Client: The target is the DUF3303 domain-containing protein from Desulfobacterales bacterium SG8_35_2: MLFLCYWELNENMPSIQHMGVAKMLTEAGLFPPPGVEMIRFDKTPSNWGVTVFKADSVEAATSLIGMWRVAAPGFFKKVKMSPAMPVKESAALGAKLYKSIKEAEAQMKQKEAAPAK

The starting nanobody, numbered sequentially along its chain, is: QVQLQESGGGLVQAGGSLRLSCAASEHFIFFRVYGWFRQAPGKEREFVAAIDISGRSTYYADSVKGRFTISRDNAKRTQYLQMSSLKPEDTAVYYCAAGRRSKGVDSPERYNYWGQGTQVTVSS

A model of the two together, with the target as the first chain:
């Protein structure tokens, strides 16, 4: 399952502390967590970034962000994470739903237009 | 850009031992698994061993189980293959590899980064 994650580092935490947490989690073999396949891990000059990844479960996805919070409370100023789908798949789903709903509406109109007499 | 470099290959007599090393040029946070593959002339590349980033989950091809040991030092970004009781059949170019997934570790398609290879020759 694909996930998108937006995060902002807490600017009240020194950068060397951010780096120290990253080093510790990596050297301990904790990050990335089991059940996660990292696709993107990009940070901007403005101390926010994005992580794009696949996860086998909500637990695996939660671990991706949660281990940083456990290792250093206040590591992030903000985190927003959600499962996602490619835009093409979302559009195809919308077309499928539209067709199903229009068929249902036509059936209801047919029932209303042909009352028993 | 991450580069993998093998070292420690060479010529050894049957029954001997070698230790291969594979060092990464820089840290890459996406890796979940590290592996060794080998390829003999005229044969397809075959799985030898793999280790996950925790260092506790190890995997071996049946042909090397009990003779080869894989290990990893995350701080040095280096993985090791200790080869013992070497046989002429172990003669091959050995490649280290790194991948983003810990499933299908015996499949070369699961590995995104590869070294250049180091020759191991086991004489009778």
């Amino acid at each position: 399952m694909l996930f998108l994650c937006y995060w902002e580092l807490n600017e009240n935490m020194p950068s060397i502390q951010h780096m120290g947490v990253a080093k510790m989690l990596t050297e301990a073999g904790l990050f990335p967590p089991p059940g996660v396949e990292m696709i993107r891990f990009d940070k901007t000059p403005s101390n926010w970034g994005v992580t794009v990844f696949k996860a086998d479960s909500v637990e695996a996805a939660t671990s991706l962000i949660g281990m940083w919070r456990v290792a250093a409370p206040g590591f992030f100023k903000k985190v927003k994470m959600s499962p996602a789908m490619p835009v093409k798949e979302s559009a195809a789903l919308g077309a499928k739903l539209y067709k199903s709903i229009k068929e249902a509406e036509a059936q209801m109109k047919q029932k209303e237009a042909a009352p028993a007499k | 850009q991450v580069q993998l470099q093998e070292s420690g290959g060479g010529l050894v007599q049957a029954g001997g031992s070698l230790r291969l090393s594979c060092a990464a040029s820089e840290h890459f946070i996406f890796f979940r698994v590290y592996g060794w593959f080998r390829q003999a002339p005229g044969k397809e590349r075959e799985f030898v061993a793999a280790i996950d980033i925790s260092g506790r989950s190890t995997y071996y091809a049946d042909s090397v189980k009990g003779r080869f040991t894989i290990s990893r030092d995350n701080a040095k970004r280096t993985q090791y293959l200790q080869m013992s009781s070497l046989k002429p059949e172990d003669t091959a170019v050995y490649y280290c590899a790194a991948g983003r997934r810990s499933k299908g570790v015996d499949s070369p398609e699961r590995y995104n980064y590869w070294g250049q290879g180091t020759q191991v020759t086991v004489s009778s």

Consultant: The structures and effects discussed here are computed predictions, plausible but unverified by measurement.

Client: The binder's R32, in CDR1, lies against the target's proline loop, P32, P33 and P34. Would the R32→F variant be a stronger or a weaker candidate for binding?

Consultant: Much weaker, the predictions suggest, and it has no reliable placement on the target. Aromatic rings often pair well with proline, but this site may favor a flexible, polar side chain.

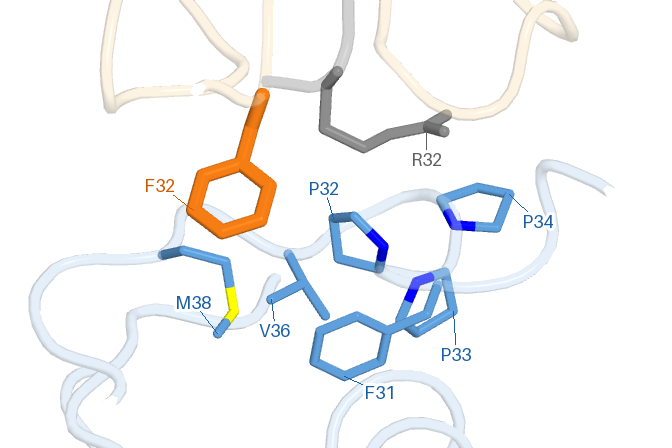
R32→F near target P32, P33 and P34, with the old side chain gray, the new one orange and target residues blue. Here and below, any dashes link polar atoms that lie close in one sampled model; the description keeps to bonds found in a majority of the models.

Client: In CDR1, I29 touches target F31 and F41, while F30 covers the target strand from M38 to F41. What is the expected affinity change for I29→N, F30→M and R32→W together?

Consultant: A large decrease, again without a trustworthy pose. A polar residue facing two phenylalanines and another ring at 32 are both suspects, but their effects can't be separated.

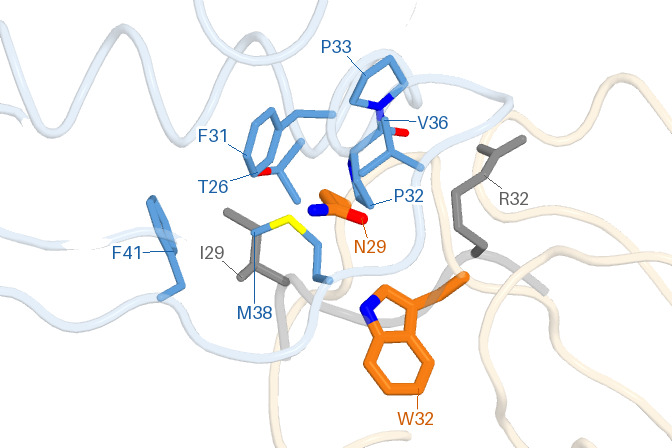
I29→N and R32→W laid onto the earlier design's pose, near target F31, P32, P33 and F41.

Client: The binder's own F31 only grazes target P32. Does F31→M render it less effective at binding?

Consultant: No; about equally effective, by prediction. Methionine grazes the same proline, though binder H27 loses contact with target T26. The ring appears dispensable.

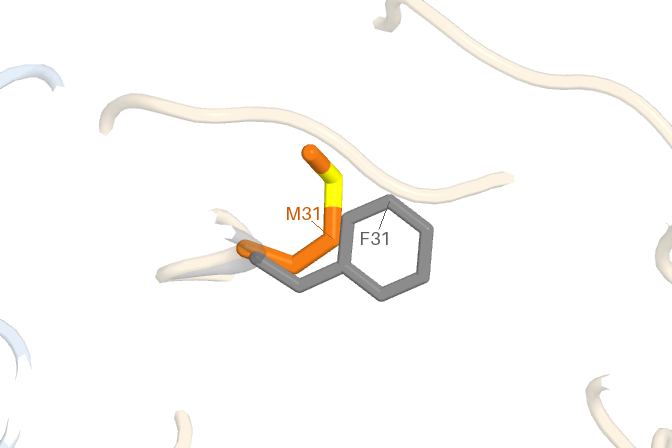
F31→M, with no target residue close enough to be drawn.

Client: Take F30→L at the strand and F31→L beside it, plus I53→F in CDR2, where isoleucine rests on target G29. Stronger or weaker?

Consultant: Far weaker, it seems, with no dependable binding mode predicted. Leucine might cover the strand poorly, or phenylalanine might crowd G29; neither mutation is isolated.

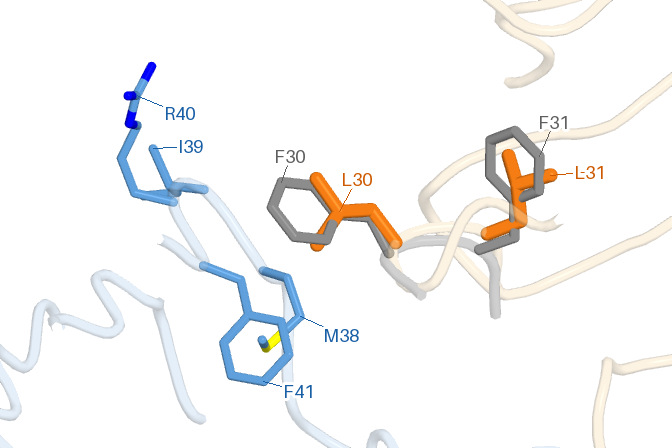
F30→L and F31→L, with target M38, I39, R40 and F41.

Client: Binder S54 brushes target G29, and R100 in CDR3 hydrogen-bonds to the backbone of target M38. What is expected from F30→S, S54→T and R100→K?

Consultant: A steep drop in predicted affinity, and the pose becomes uncertain. Serine offers little of phenylalanine's hydrophobic surface, and lysine may not reproduce arginine's bond, but the cause remains unresolved.

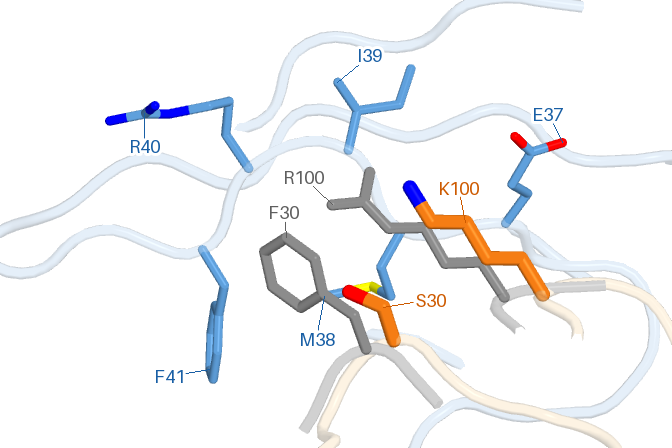
F30→S and R100→K beside the target strand from E37 to F41.

Client: Back at the three prolines, does R32→Q make the binder less effective?

Consultant: No, it is predicted to do about as well. Glutamine packs against target P32 and hydrogen-bonds to the backbone of P33 and V36, while binder I53 also reaches P32. Prolines leave their backbone carbonyls available to hydrogen-bond donors, which may matter more here than a positive charge.

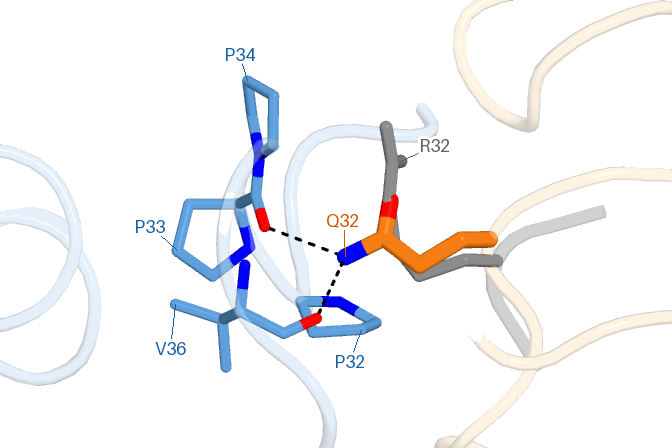
R32→Q with target P32, P33, P34 and V36.

Client: S102 in CDR3 has no steady contact with the target. Would S102→D be a stronger or a weaker candidate?

Consultant: Stronger, according to the predictions, so it becomes the baseline. Aspartate just reaches target P34 and G35, and binder I53 gains contact with target P32. These light contacts don't fully explain the gain.

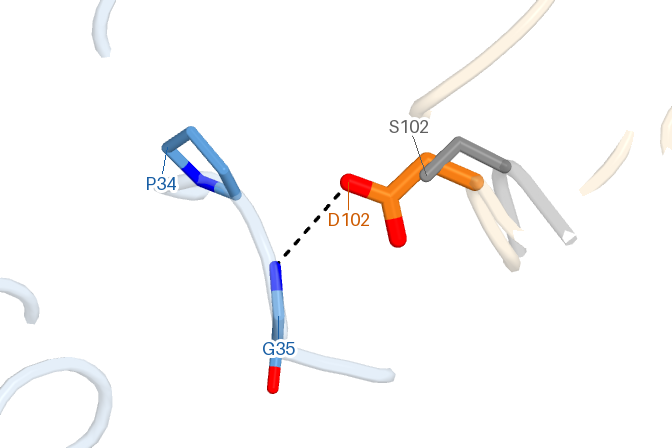
S102→D near target P34 and G35.

Client: Now combine F31→M, I53→V and R101→S. Binder F31 skims target P32, I53 touches G29 and P32, and R101 forms a salt bridge with target E37. What is the expected affinity change?

Consultant: An increase, and all three mutations join the baseline. M31 still skims P32, V53 keeps only G29, and S101 touches E37 without a salt bridge. Binder I29 also loses target F31, and F30 loses I39. Lost contacts can't explain an improvement, and no single mutation earns the credit, but that salt bridge seems unnecessary.

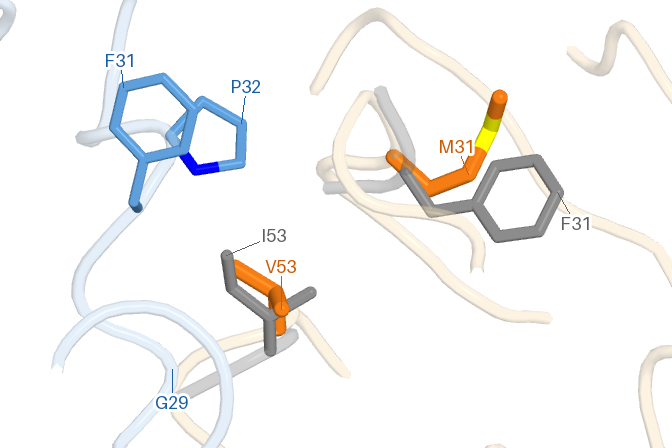
I53→V and F31→M, with target G29, F31 and P32.

Client: Binder F30 now sits on target M38, R40 and F41, while G104 and D106 in CDR3 make no lasting contact. Do F30→M, G104→D and D106→T make binding less effective?

Consultant: No; the prediction is essentially level, so the baseline stays. M30 lies against M38, I39 and F41, binder I29 regains target F31, and positions 104 and 106 stay uninvolved. A long hydrophobic side chain can apparently replace the ring, so methionine is a less likely culprit in the earlier variant with I29→N and R32→W.

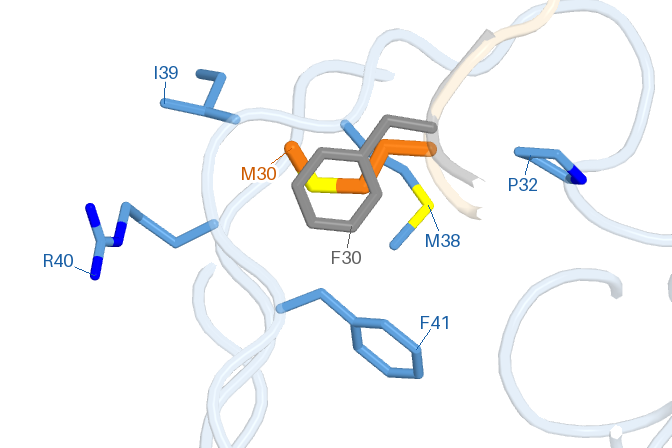
F30→M with target P32 and the strand from M38 to F41.

Client: In this baseline, D102 hydrogen-bonds to the backbone of target G35, though it lies near the like-charged target D56. Binder M31 brushes P32, and R110 has no steady contact. Stronger or weaker with M31→F, D102→T and R110→N?

Consultant: Much weaker, as modelled. T102 loses the G35 bond, while positions 31 and 110 behave as before. Binder R32 loses its packing on P34 and a backbone hydrogen bond it makes to P32 in the baseline, and S101 leaves E37. I29 and F30 regain contacts, to little avail. Position 102 is the leading suspect, though it isn't isolated.

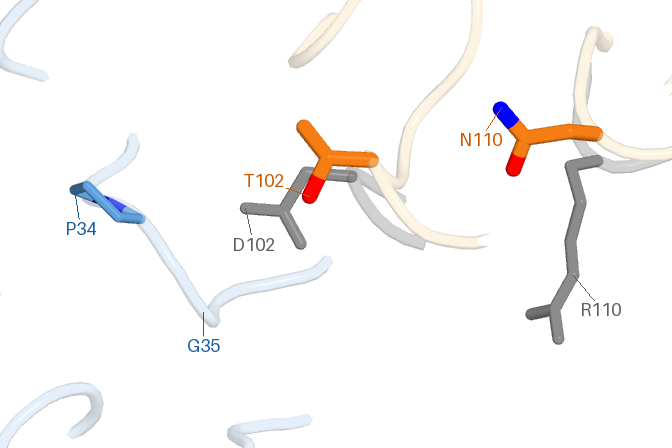
D102→T and R110→N, with target P34 and G35.

Client: H27 in CDR1 rests against T26 on a target helix. What affinity change is expected for H27→L?

Consultant: None to speak of. Leucine makes only glancing contact with T26, which suggests that close packing there adds little.

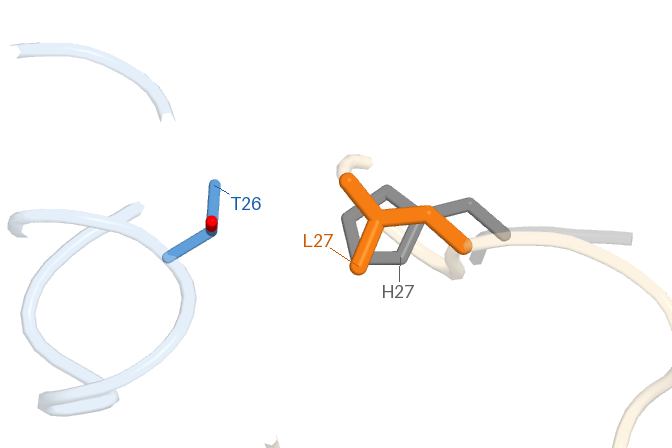
H27→L beside target T26.

Client: Binder R32 both packs along the prolines and bonds to the backbone of target P32. Does R32→I render it less effective?

Consultant: Yes, less effective in the prediction. Isoleucine only skims the stretch from P32 to V36. Binder S101 loses E37, although I29 and F30 recover target F31 and I39. Unlike arginine and glutamine, this side chain can't donate a hydrogen bond, which probably contributes.

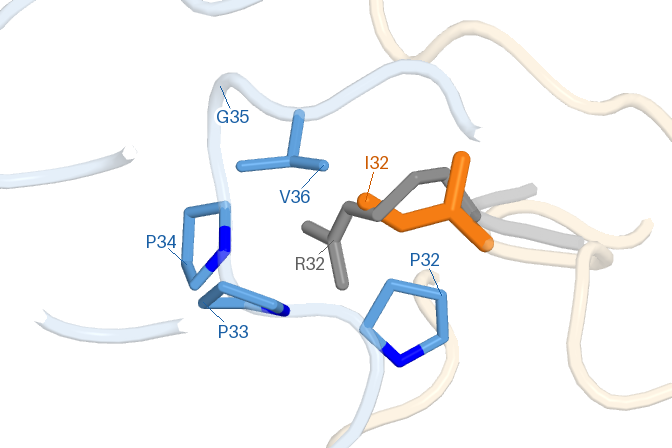
R32→I along the target stretch from P32 to V36.

Client: And R32→Y, replacing that same arginine at the prolines: stronger or weaker?

Consultant: Far weaker, the predictions indicate. Tyrosine packs only on P34, and the backbone bond is gone. A hydroxyl alone apparently isn't enough; the rigid ring may be unable to place it where a flexible side chain reaches.

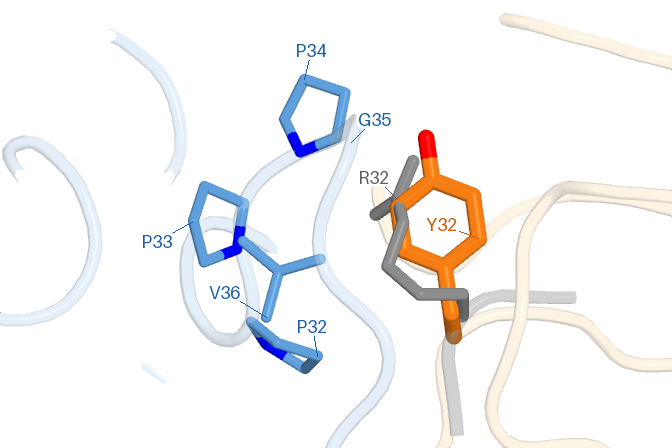
R32→Y with target P32, P33, P34, G35 and V36.

Client: What is the expected affinity change for D102→V alone, at the residue bonded to target G35?

Consultant: A large decrease. Valine makes no steady target contact, and removing the like charge near D56 doesn't compensate. Aspartate's backbone bond probably matters, and the branched shape shared by valine and threonine may also suit this loop poorly.

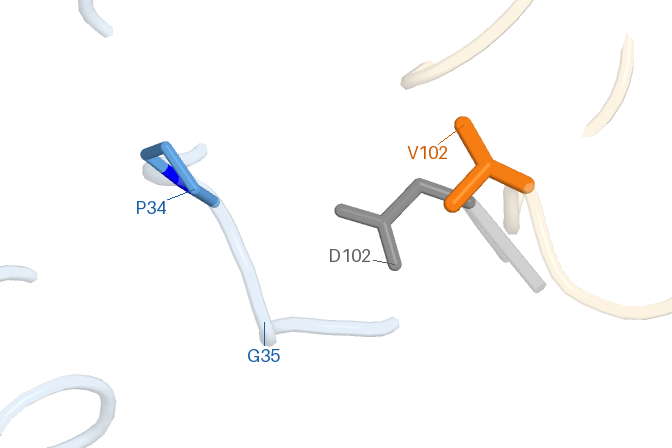
D102→V near target P34 and G35.

Client: Does H27→R, replacing the histidine against target T26, make the binder less effective?

Consultant: No; it is predicted to be about as effective, even though arginine has no steady target contact. As with leucine, this points to a tolerant position.

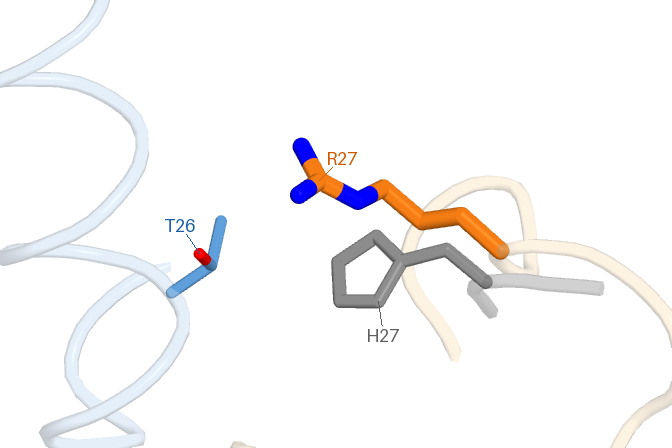
H27→R near target T26.

Client: Binder V53 sits against target G29. Would V53→G be a stronger or a weaker candidate?

Consultant: Weaker, by prediction. Glycine scarcely reaches G29. Since the target's glycine has no side chain, the binder probably has to supply the bulk for that contact; extra flexibility in CDR2 could also cost something.

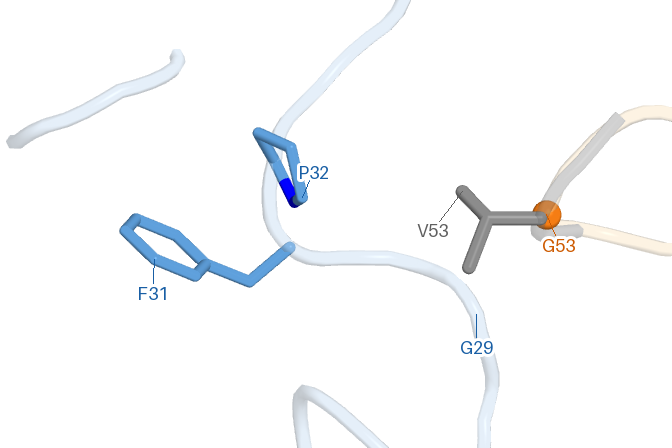
V53→G with target G29, F31 and P32.

Client: Which design comes out best overall?

Consultant: The baseline carrying F31→M, I53→V, R101→S and S102→D. It is predicted to be far better than the start, with moderate confidence in its interface. Its sequence is: QVQLQESGGGLVQAGGSLRLSCAASEHFIFMRVYGWFRQAPGKEREFVAAIDVSGRSTYYADSVKGRFTISRDNAKRTQYLQMSSLKPEDTAVYYCAAGRSDKGVDSPERYNYWGQGTQVTVSS

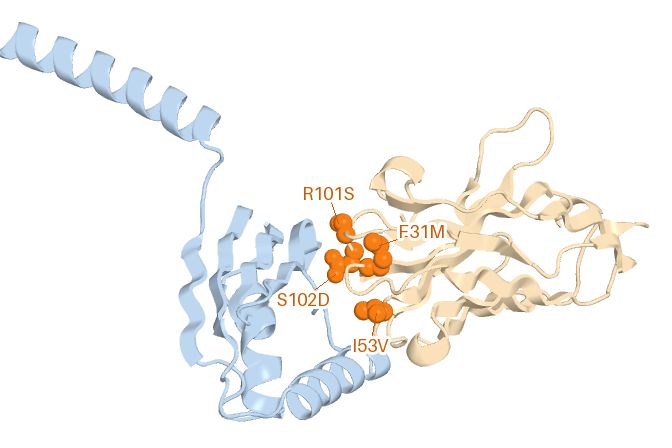
The final complex, with the target pale blue, the binder pale orange and side chains that differ from the start as orange spheres.

Client: So what does this target want from a binder?

Consultant: The predictions favor polar contacts to the backbone of its P32 to G35 loop, with hydrophobic packing alongside. At binder position 32 they favor a flexible hydrogen-bond donor, arginine or glutamine, and at 102 an aspartate that reaches G35. Position 30 suits phenylalanine or methionine against target M38 and F41, with I29 also on F41. Position 53 suits valine or isoleucine against G29.

Binder N74 and A75 meet target E27, and K103 forms a salt bridge with target D56, but no variant tests them. Positions 27 and 31 look tolerant, and 101 appears not to need a positive charge. The predictions argue against aromatic rings or isoleucine at 32, valine and probably threonine at 102, and glycine at 53.